The target was the peptidoglycan-binding protein ArfA from the Burkholderia cepacia complex, possibly a single domain of it: MLSERADHTYSQVSVTGFTDSVGSDDYNLALSKRRAESVAAYLKAHGLKTDSLTVTGRGKADPVASNATPEGRATNRRVEISLTR

The starting binder was a 125-residue nanobody: DVQLVESGGGLVQPGGSLRLSCAASGRDFSTRAMGWFRQAPGKAREFVVAIAGGRIQADAVSLEGRFTISRDNAKNTVYLQINSLRPEDTAVYYCASAPGAEFGGVGYPSYYAYWGQGTLVTVSS

A model of the two together, with the target as the first chain:
């Protein structure tokens, strides 16, 4: 159970970046990885403790909304964080 | 029948921090997806961050690690910590609650059934 802060200790943390469908696969893989790295660095600087940290960019993969609409593309431009104790 | 009450908004200087709170009423808080959205004047409402179970999704463009979501199930409250505030963060911030716990779609406003009235954050020198 999470309490008030994101500074609790976790056994595994996964930070995965994603993009929308605009641009090349290689560009989006790099962009998504840089986004995930930025988030992970911030979390570590602000109290995240973990035995295992995985930082990944998946580019255009795994859309969660339609890339045909601006709203869907904005939703796909995301970072997902998974926290396991 | 979920009611959400945001608090913690106010006027802050650039570089400052705020913690927004969203107190939820009703049952099953711990199993619901909870999200934060914001709407600047003249702009569409945009996704900030959401949590469902142990998974968090955040807006990659605006987050840059400055926005942290946390959840306290004992208090039926979700928080948004906003650090290193910038003038472009000025917006009404809305807390939202989904009907269920599914993570897919948490970044999409139509996924959420319940919305708070919002709390205004103004960043100005």
């Amino acid at each position: 159970m999470l309490s008030e802060r994101a500074d609790h200790t976790y056994s595994q943390v996964s930070v995965t970046g994603f993009t929308d469908s605009v641009g090349s696969d290689d560009y989006n893989l790099a962009l998504s990885k840089r986004r995930a790295e930025s988030v992970a660095a911030y979390l570590k600087a602000h109290g995240l403790k973990t035995d295992s940290l995985t930082v990944t960019g998946r580019g255009k993969a795994d859309p969660v909304a339609s890339n045909a609409t601006p709203e869907g593309r904005a939703t796909n431009r995301r970072v997902e964080i998974s926290l396991t104790r | 029948d979920v009611q959400l009450v945001e608090s913690g908004g106010g006027l802050v200087q650039p570089g400052g921090s705020l913690r927004l709170s969203c107190a939820a009423s009703g049952r099953d808080f711990s199993t619901r997806a909870m999200g934060w959205f914001r709407q600047a004047p003249g702009k569409a409402r945009e996704f900030v961050v959401a949590i469902a179970g142990g998974r968090i999704q955040a807006d990659a463009v605006s987050l840059e690690g400055r926005f942290t979501i946390s959840r306290d199930n004992a208090k039926n409250t979700v928080y948004l910590q906003i650090n290193s505030l910038r003038p472009e963060d000025t917006a009404v911030y809305y807390c939202a609650s989904a009907p269920g716990a599914e993570f897919g779609g948490v970044g999409y406003p139509s996924y959420y059934a319940y919305w708070g009235q919002g709390t205004l954050v103004t960043v100005s020198s």

The target site comprised a strand from Arg78 to Thr84, helical residues including Val39, Tyr42 and Thr75, and nearby loops. Numbering is sequential along each chain rather than by an antibody scheme, and residues belong to the binder unless marked as the target's. All structures and outcomes here were computed, not measured. Each candidate was built from, and compared with, the best design so far, called the reference.

The first candidate combined Gly54→Asn in CDR2 with Gly104→Ser in CDR3. The starting design could not be placed reliably on the target, so neither glycine had known contacts. The pair was predicted to be strongly beneficial and was carried forward. Asn54 lay against target Leu83 and made hydrogen bonds to its backbone, while Ser104 found no steady partner. This suggested that Asn54 mattered more, though the two were not separated.

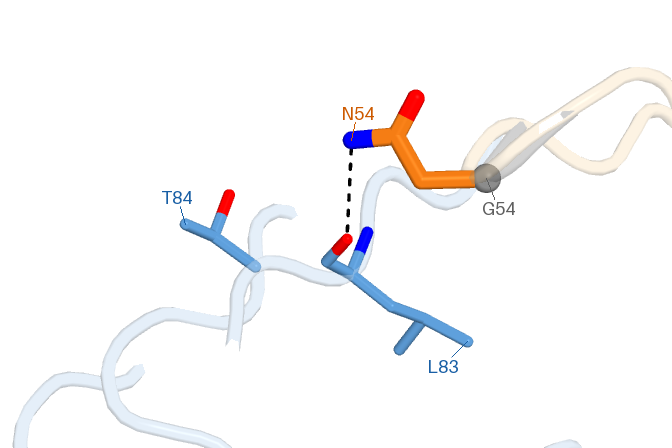
Gly54→Asn beside target Leu83 and Thr84, with the old residue gray, the new one orange and the target's residues blue. These views use one predicted model apiece and draw its polar contacts as dashes; the discussion ignores those that don't recur across predictions.

Next came Ile56→Leu and Tyr108→Arg. Ile56 had rested on target Ile81 and paired with its backbone, and Tyr108 had touched target Ala65. The prediction was strongly deleterious, with no reliable pose. Losing a β-branched residue, which favors strands, could have hurt, as could the added charge.

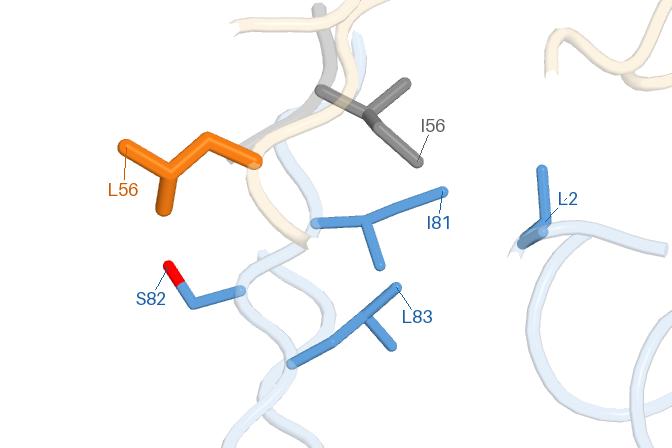
Ile56→Leu laid onto the reference pose, near target Leu2, Ile81, Ser82 and Leu83.

Gly107→Leu altered a CDR3 residue that only grazed target Thr75. It was predicted to be strongly deleterious, and the binder could no longer be placed. The loop may have needed glycine's small size or flexibility.

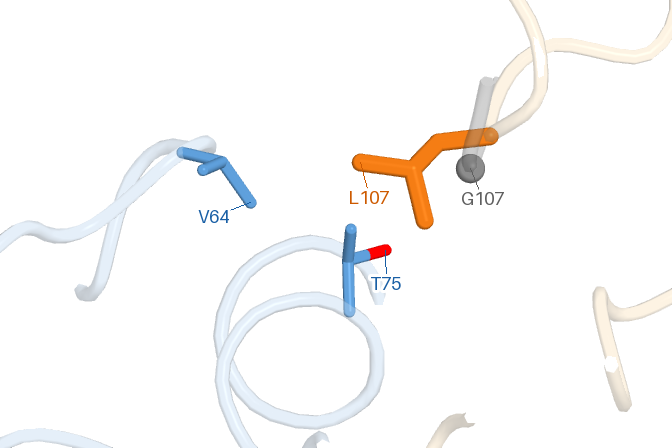
Gly107→Leu near target Val64 and Thr75.

Ala58→Trp enlarged a CDR2 residue whose backbone was hydrogen-bonded to that of target Val79. The computed effect was strongly deleterious, leaving no dependable complex. The rigid indole was probably too bulky to let the backbones meet.

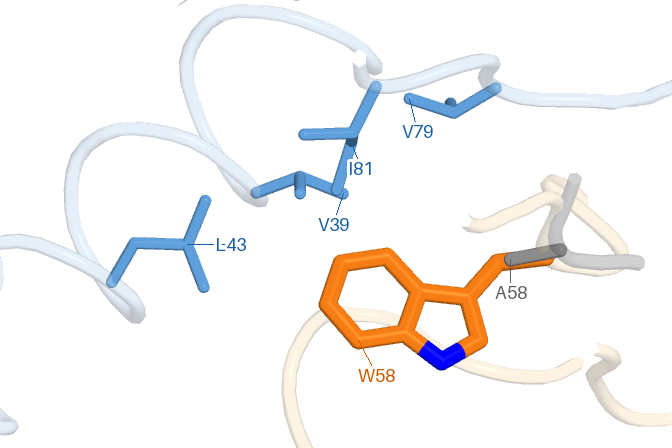
Ala58→Trp among target Val39, Leu43, Val79 and Ile81.

Gly107→Ser put a small polar side chain at the position brushing target Thr75. This was predicted to be deleterious. The faint contact persisted, and Ile69 even gained a backbone hydrogen bond with target Met1, so the contacts did not explain the loss. A loop shape requiring glycine would fit both the serine and leucine results.

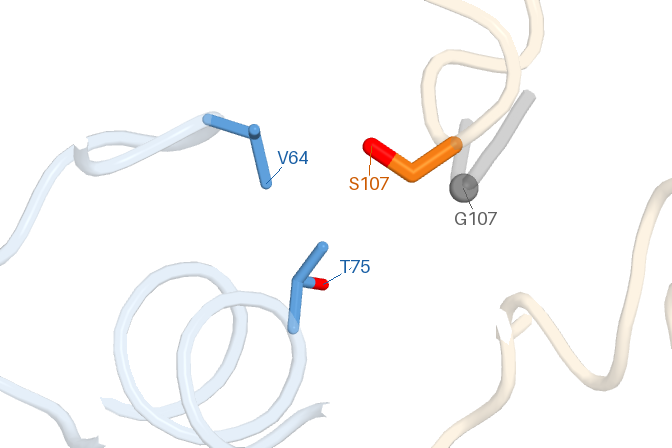
Gly107→Ser near target Val64 and Thr75.

Ala58→Trp was then paired with Phe103→Asn, changing the backbone partner of target Val79 and a CDR3 ring lying against target Glu80. The candidate's predicted outcome was strongly deleterious, without a reliable pose. Tryptophan alone had done the same, so little could be learned about Asn103.

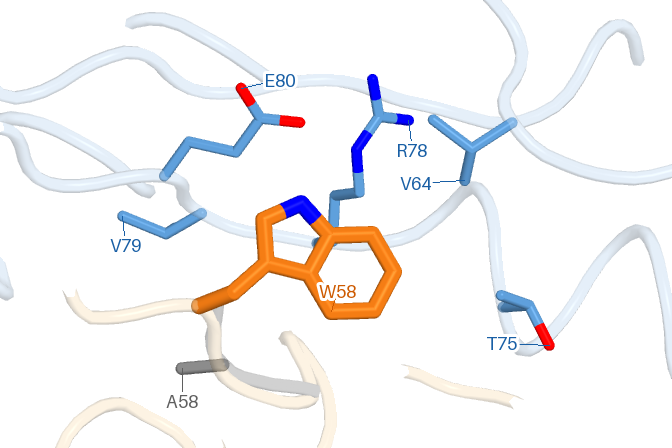
Ala58→Trp laid onto the reference pose, near target Arg78, Val79 and Glu80.

Another candidate carried Asp59→Gly and Phe103→Tyr. Asp59 had lightly touched target Arg77, and Phe103 had leaned on target Glu80. Predicted to be beneficial, the pair entered the reference. Both positions kept their contacts, while Leu63 settled against target Arg77 and Arg78 and Ile69 gained a backbone hydrogen bond with target Leu2. Glycine may have let the adjoining framework approach, although neither mutation was tested alone.

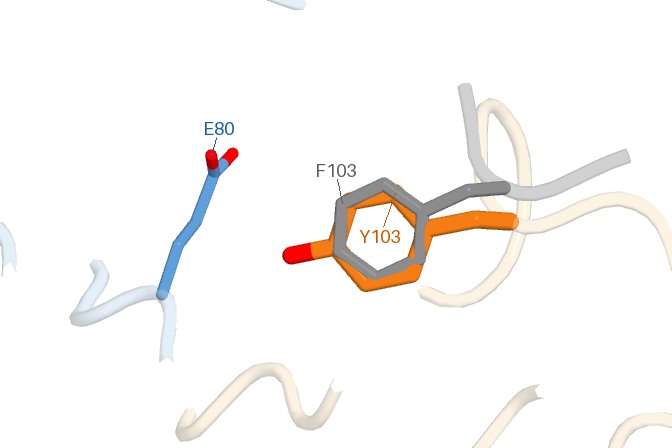
Phe103→Tyr beside target Glu80.

Arg55→Asn and Ala58→Thr followed. Arg55 had skimmed target Glu80, Ile81 and Ser82, while Ala58 touched target Met1 and paired with target Val79. Together they were predicted to be strongly deleterious, and no trustworthy pose remained. Removing a positive charge near the glutamate or adding a hydroxyl beside the valine might have been responsible.

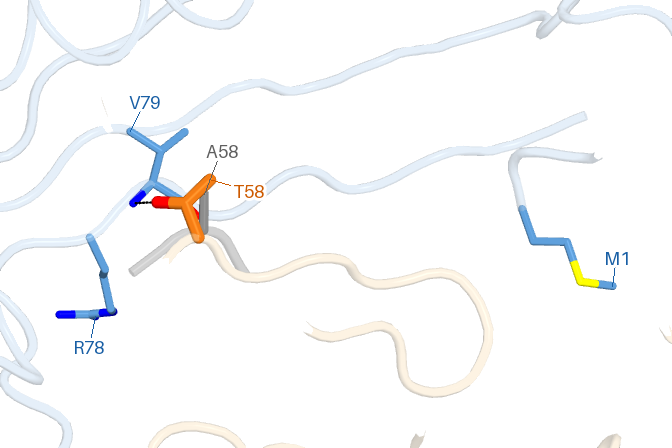
Ala58→Thr near target Met1, Arg78 and Val79.

In CDR3, Gly107→Arg was combined with Tyr108→Phe. Gly107 now had no steady contact, and Tyr108 lay against target Ala65 and Thr75. The modelled effect was strongly deleterious, with the binder's placement uncertain. Earlier results at position 107 made the arginine the likelier cause.

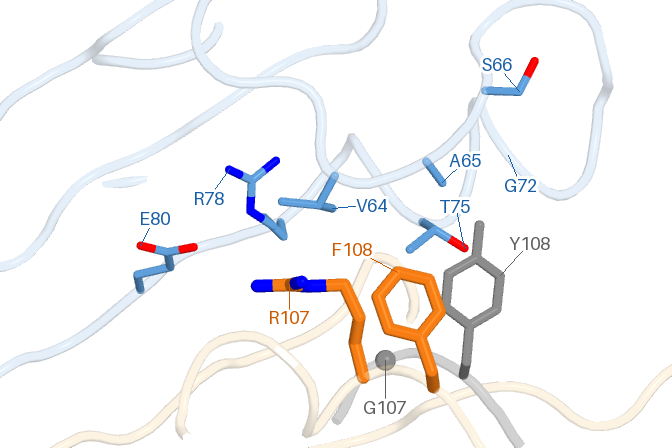
Gly107→Arg and Tyr108→Phe near target Val64, Ala65, Thr75 and Arg78.

Asn54→Gly and Tyr108→His changed the residue bonded to target Leu83 and the ring on target Ala65 and Thr75. This candidate was also predicted to be strongly deleterious and lacked a reliable pose. Disturbing both loops at once may have been too much, but their shares of the loss were unclear.

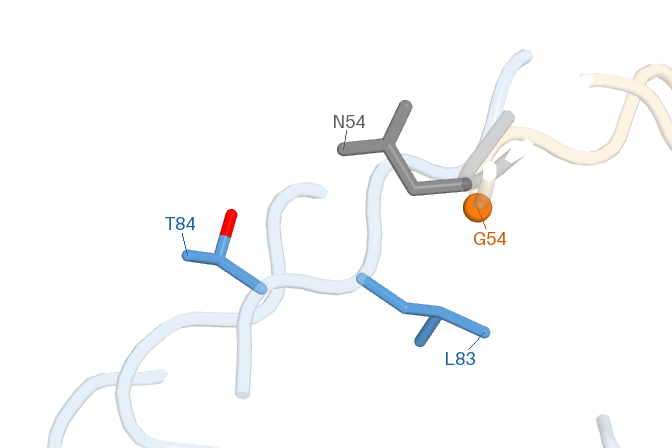
Asn54→Gly beside target Leu83 and Thr84.

Tyr108→Thr, on its own, removed the ring from target Ala65 and Thr75. It was predicted to be beneficial and was retained. Thr108 only brushed target Thr75, Ile56 lost a contact with target Met1, and Ile69 lost its bond to target Leu2. These losses did not explain the gain, but the ring was evidently dispensable.

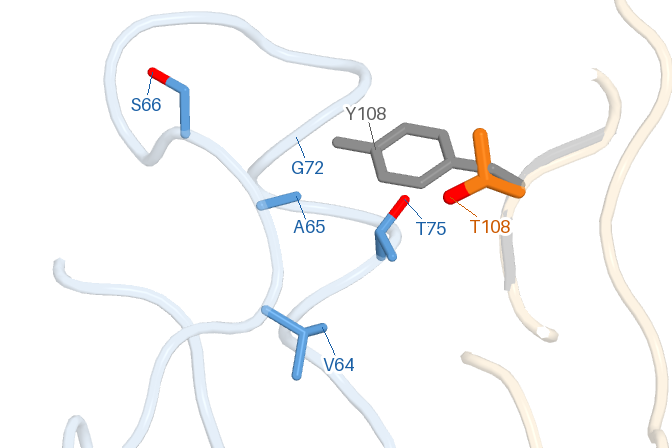
Tyr108→Thr near target Val64, Ala65 and Thr75.

Gln57→Tyr and Tyr103→Lys replaced residues resting on target Arg78 and Glu80, respectively. A strongly deleterious effect was predicted. Tyr57 touched target Glu80 instead, Lys103 had no steady partner, and Leu63 left target Arg78. A new hydrogen bond from Gly65 to target Tyr42 apparently could not offset the disruption.

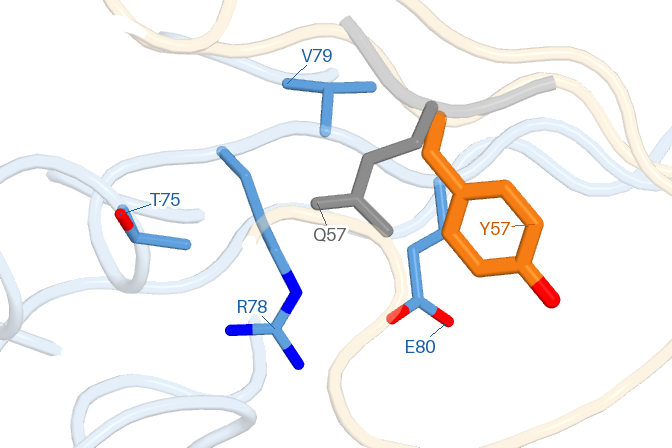
Gln57→Tyr near target Thr75, Arg78, Val79 and Glu80.

Tyr103→Lys was then tried alone, exchanging the ring on target Glu80 for a positive charge. It too was predicted to be strongly deleterious, even though Lys103 formed a salt bridge with that glutamate. Exposed salt bridges often repay little of the cost of shedding water and ordering a flexible side chain. A broad aromatic face probably suited this spot better.

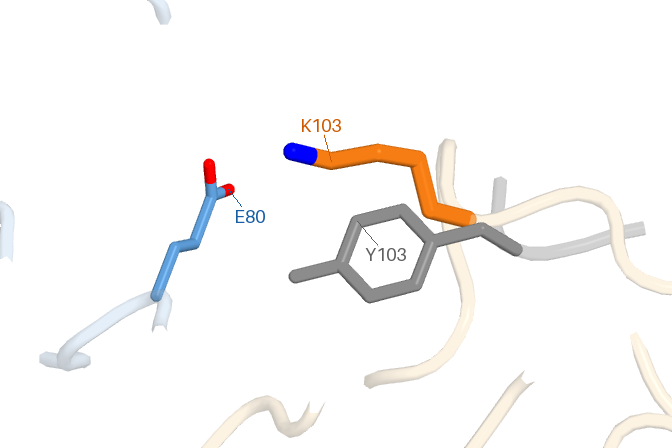
Tyr103→Lys beside target Glu80.

Ile56→Met came with Thr108→Glu. Ile56 had contacted target Leu2 and Ile81, and Thr108 had grazed target Thr75. The pair was predicted to be neutral, so the reference stood. Met56 kept the contacts and backbone pairing and also reached target Met1 and Leu83, while Glu108 hydrogen-bonded to target Thr75. The cost of ordering longer side chains may have cancelled these additions.

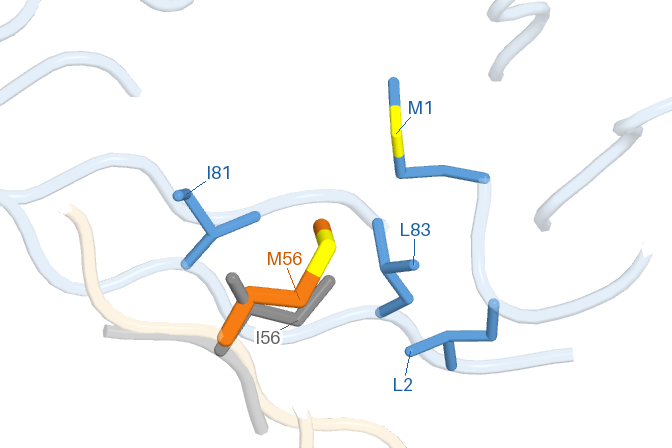
Ile56→Met among target Met1, Leu2, Ile81 and Leu83.

Ala58→Leu and Tyr103→Phe changed the backbone partner of target Val79 and the ring on target Glu80. The prediction was beneficial, and this candidate became the reference. Leu58 kept the backbone bond and nestled among target Val39, Val79 and Ile81. Phe103 stayed on target Glu80, and the Gly65 backbone bonded to target Tyr42. Leucine plausibly filled a hydrophobic patch too small for tryptophan, though its effect was not isolated.

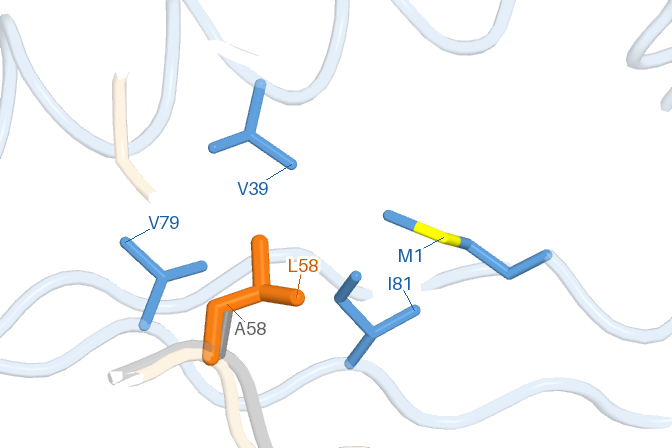
Ala58→Leu among target Met1, Val39, Val79 and Ile81.

Asn54→Gly and Ser104→Gly restored two starting residues. Asn54 had bonded to target Leu83, and Ser104 had faintly touched target Val64. The reversal was predicted to be deleterious. Gly54 kept the backbone pairing but lacked asparagine's side-chain hydrogen bond, and Gly104 had no steady contact. The missing bond or looser loops could have accounted for the decline.

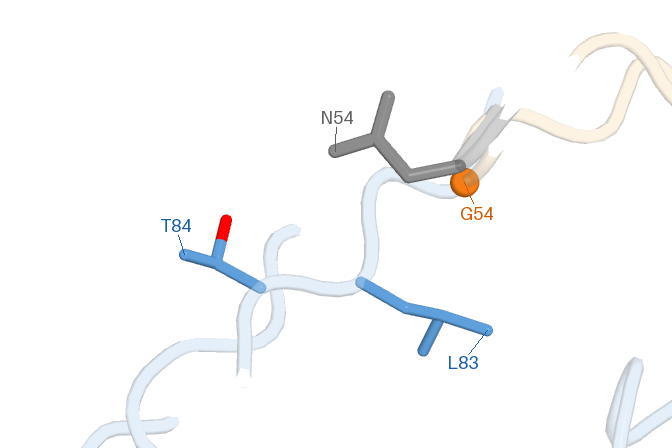
Asn54→Gly near target Leu83 and Thr84.

Ile51→Lys and Gly59→Tyr altered a residue with no steady target contact and one that skimmed target Arg77. They were predicted to be strongly deleterious, and no reliable complex emerged. Lysine may have disturbed the nanobody's own packing, or tyrosine may have crowded the interface.

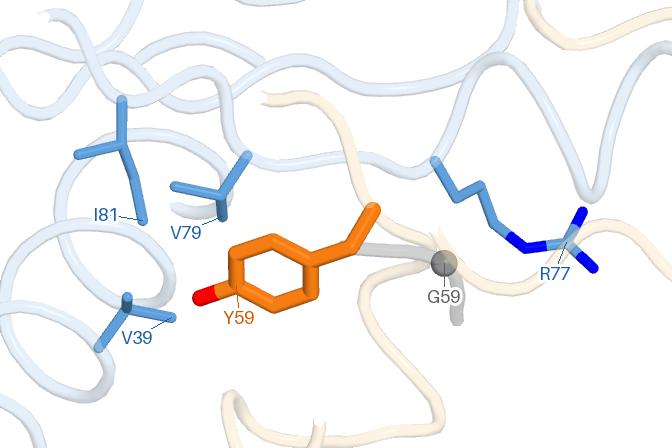
Gly59→Tyr near target Val39, Arg77, Val79 and Ile81.

The best design overall was the candidate that introduced Leu58 and restored Phe103. Relative to the start it carried Gly54→Asn, Ala58→Leu, Asp59→Gly, Gly104→Ser and Tyr108→Thr, a set predicted to be strongly beneficial, and its interface was modelled with confidence.

Its sequence was: DVQLVESGGGLVQPGGSLRLSCAASGRDFSTRAMGWFRQAPGKAREFVVAIAGNRIQLGAVSLEGRFTISRDNAKNTVYLQINSLRPEDTAVYYCASAPGAEFSGVGTPSYYAYWGQGTLVTVSS

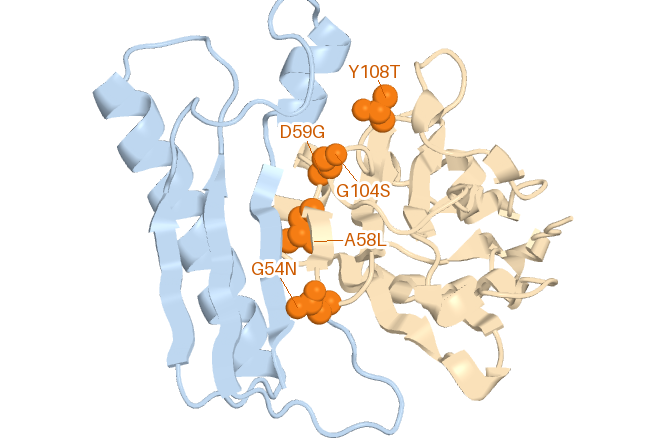
The whole final complex, with the target pale blue, the binder pale orange and side chains that differ from the start as orange spheres.

The predictions favored a binder that ran alongside the target's strand, with the backbones of Asn54, Ile56, Leu58 and Ala60 pairing with target Leu83, Ile81, Val79 and Arg77, respectively. The preferred side chains were a hydrogen-bonding amide at 54 and medium-sized hydrophobic groups at 56 and 58. Between them, Arg55 formed a salt bridge with target Glu80 and Gln57 rested on target Arg78, while framework residues Leu63, Gly65 and Thr68 widened the interface.

The predictions also favored an aromatic ring at 103, glycine at 107, threonine over tyrosine at 108 and, less certainly, glycine at 59. They disfavored tryptophan at 58, leucine or serine at 107, and lysine at 103, even when its charge complemented the target's.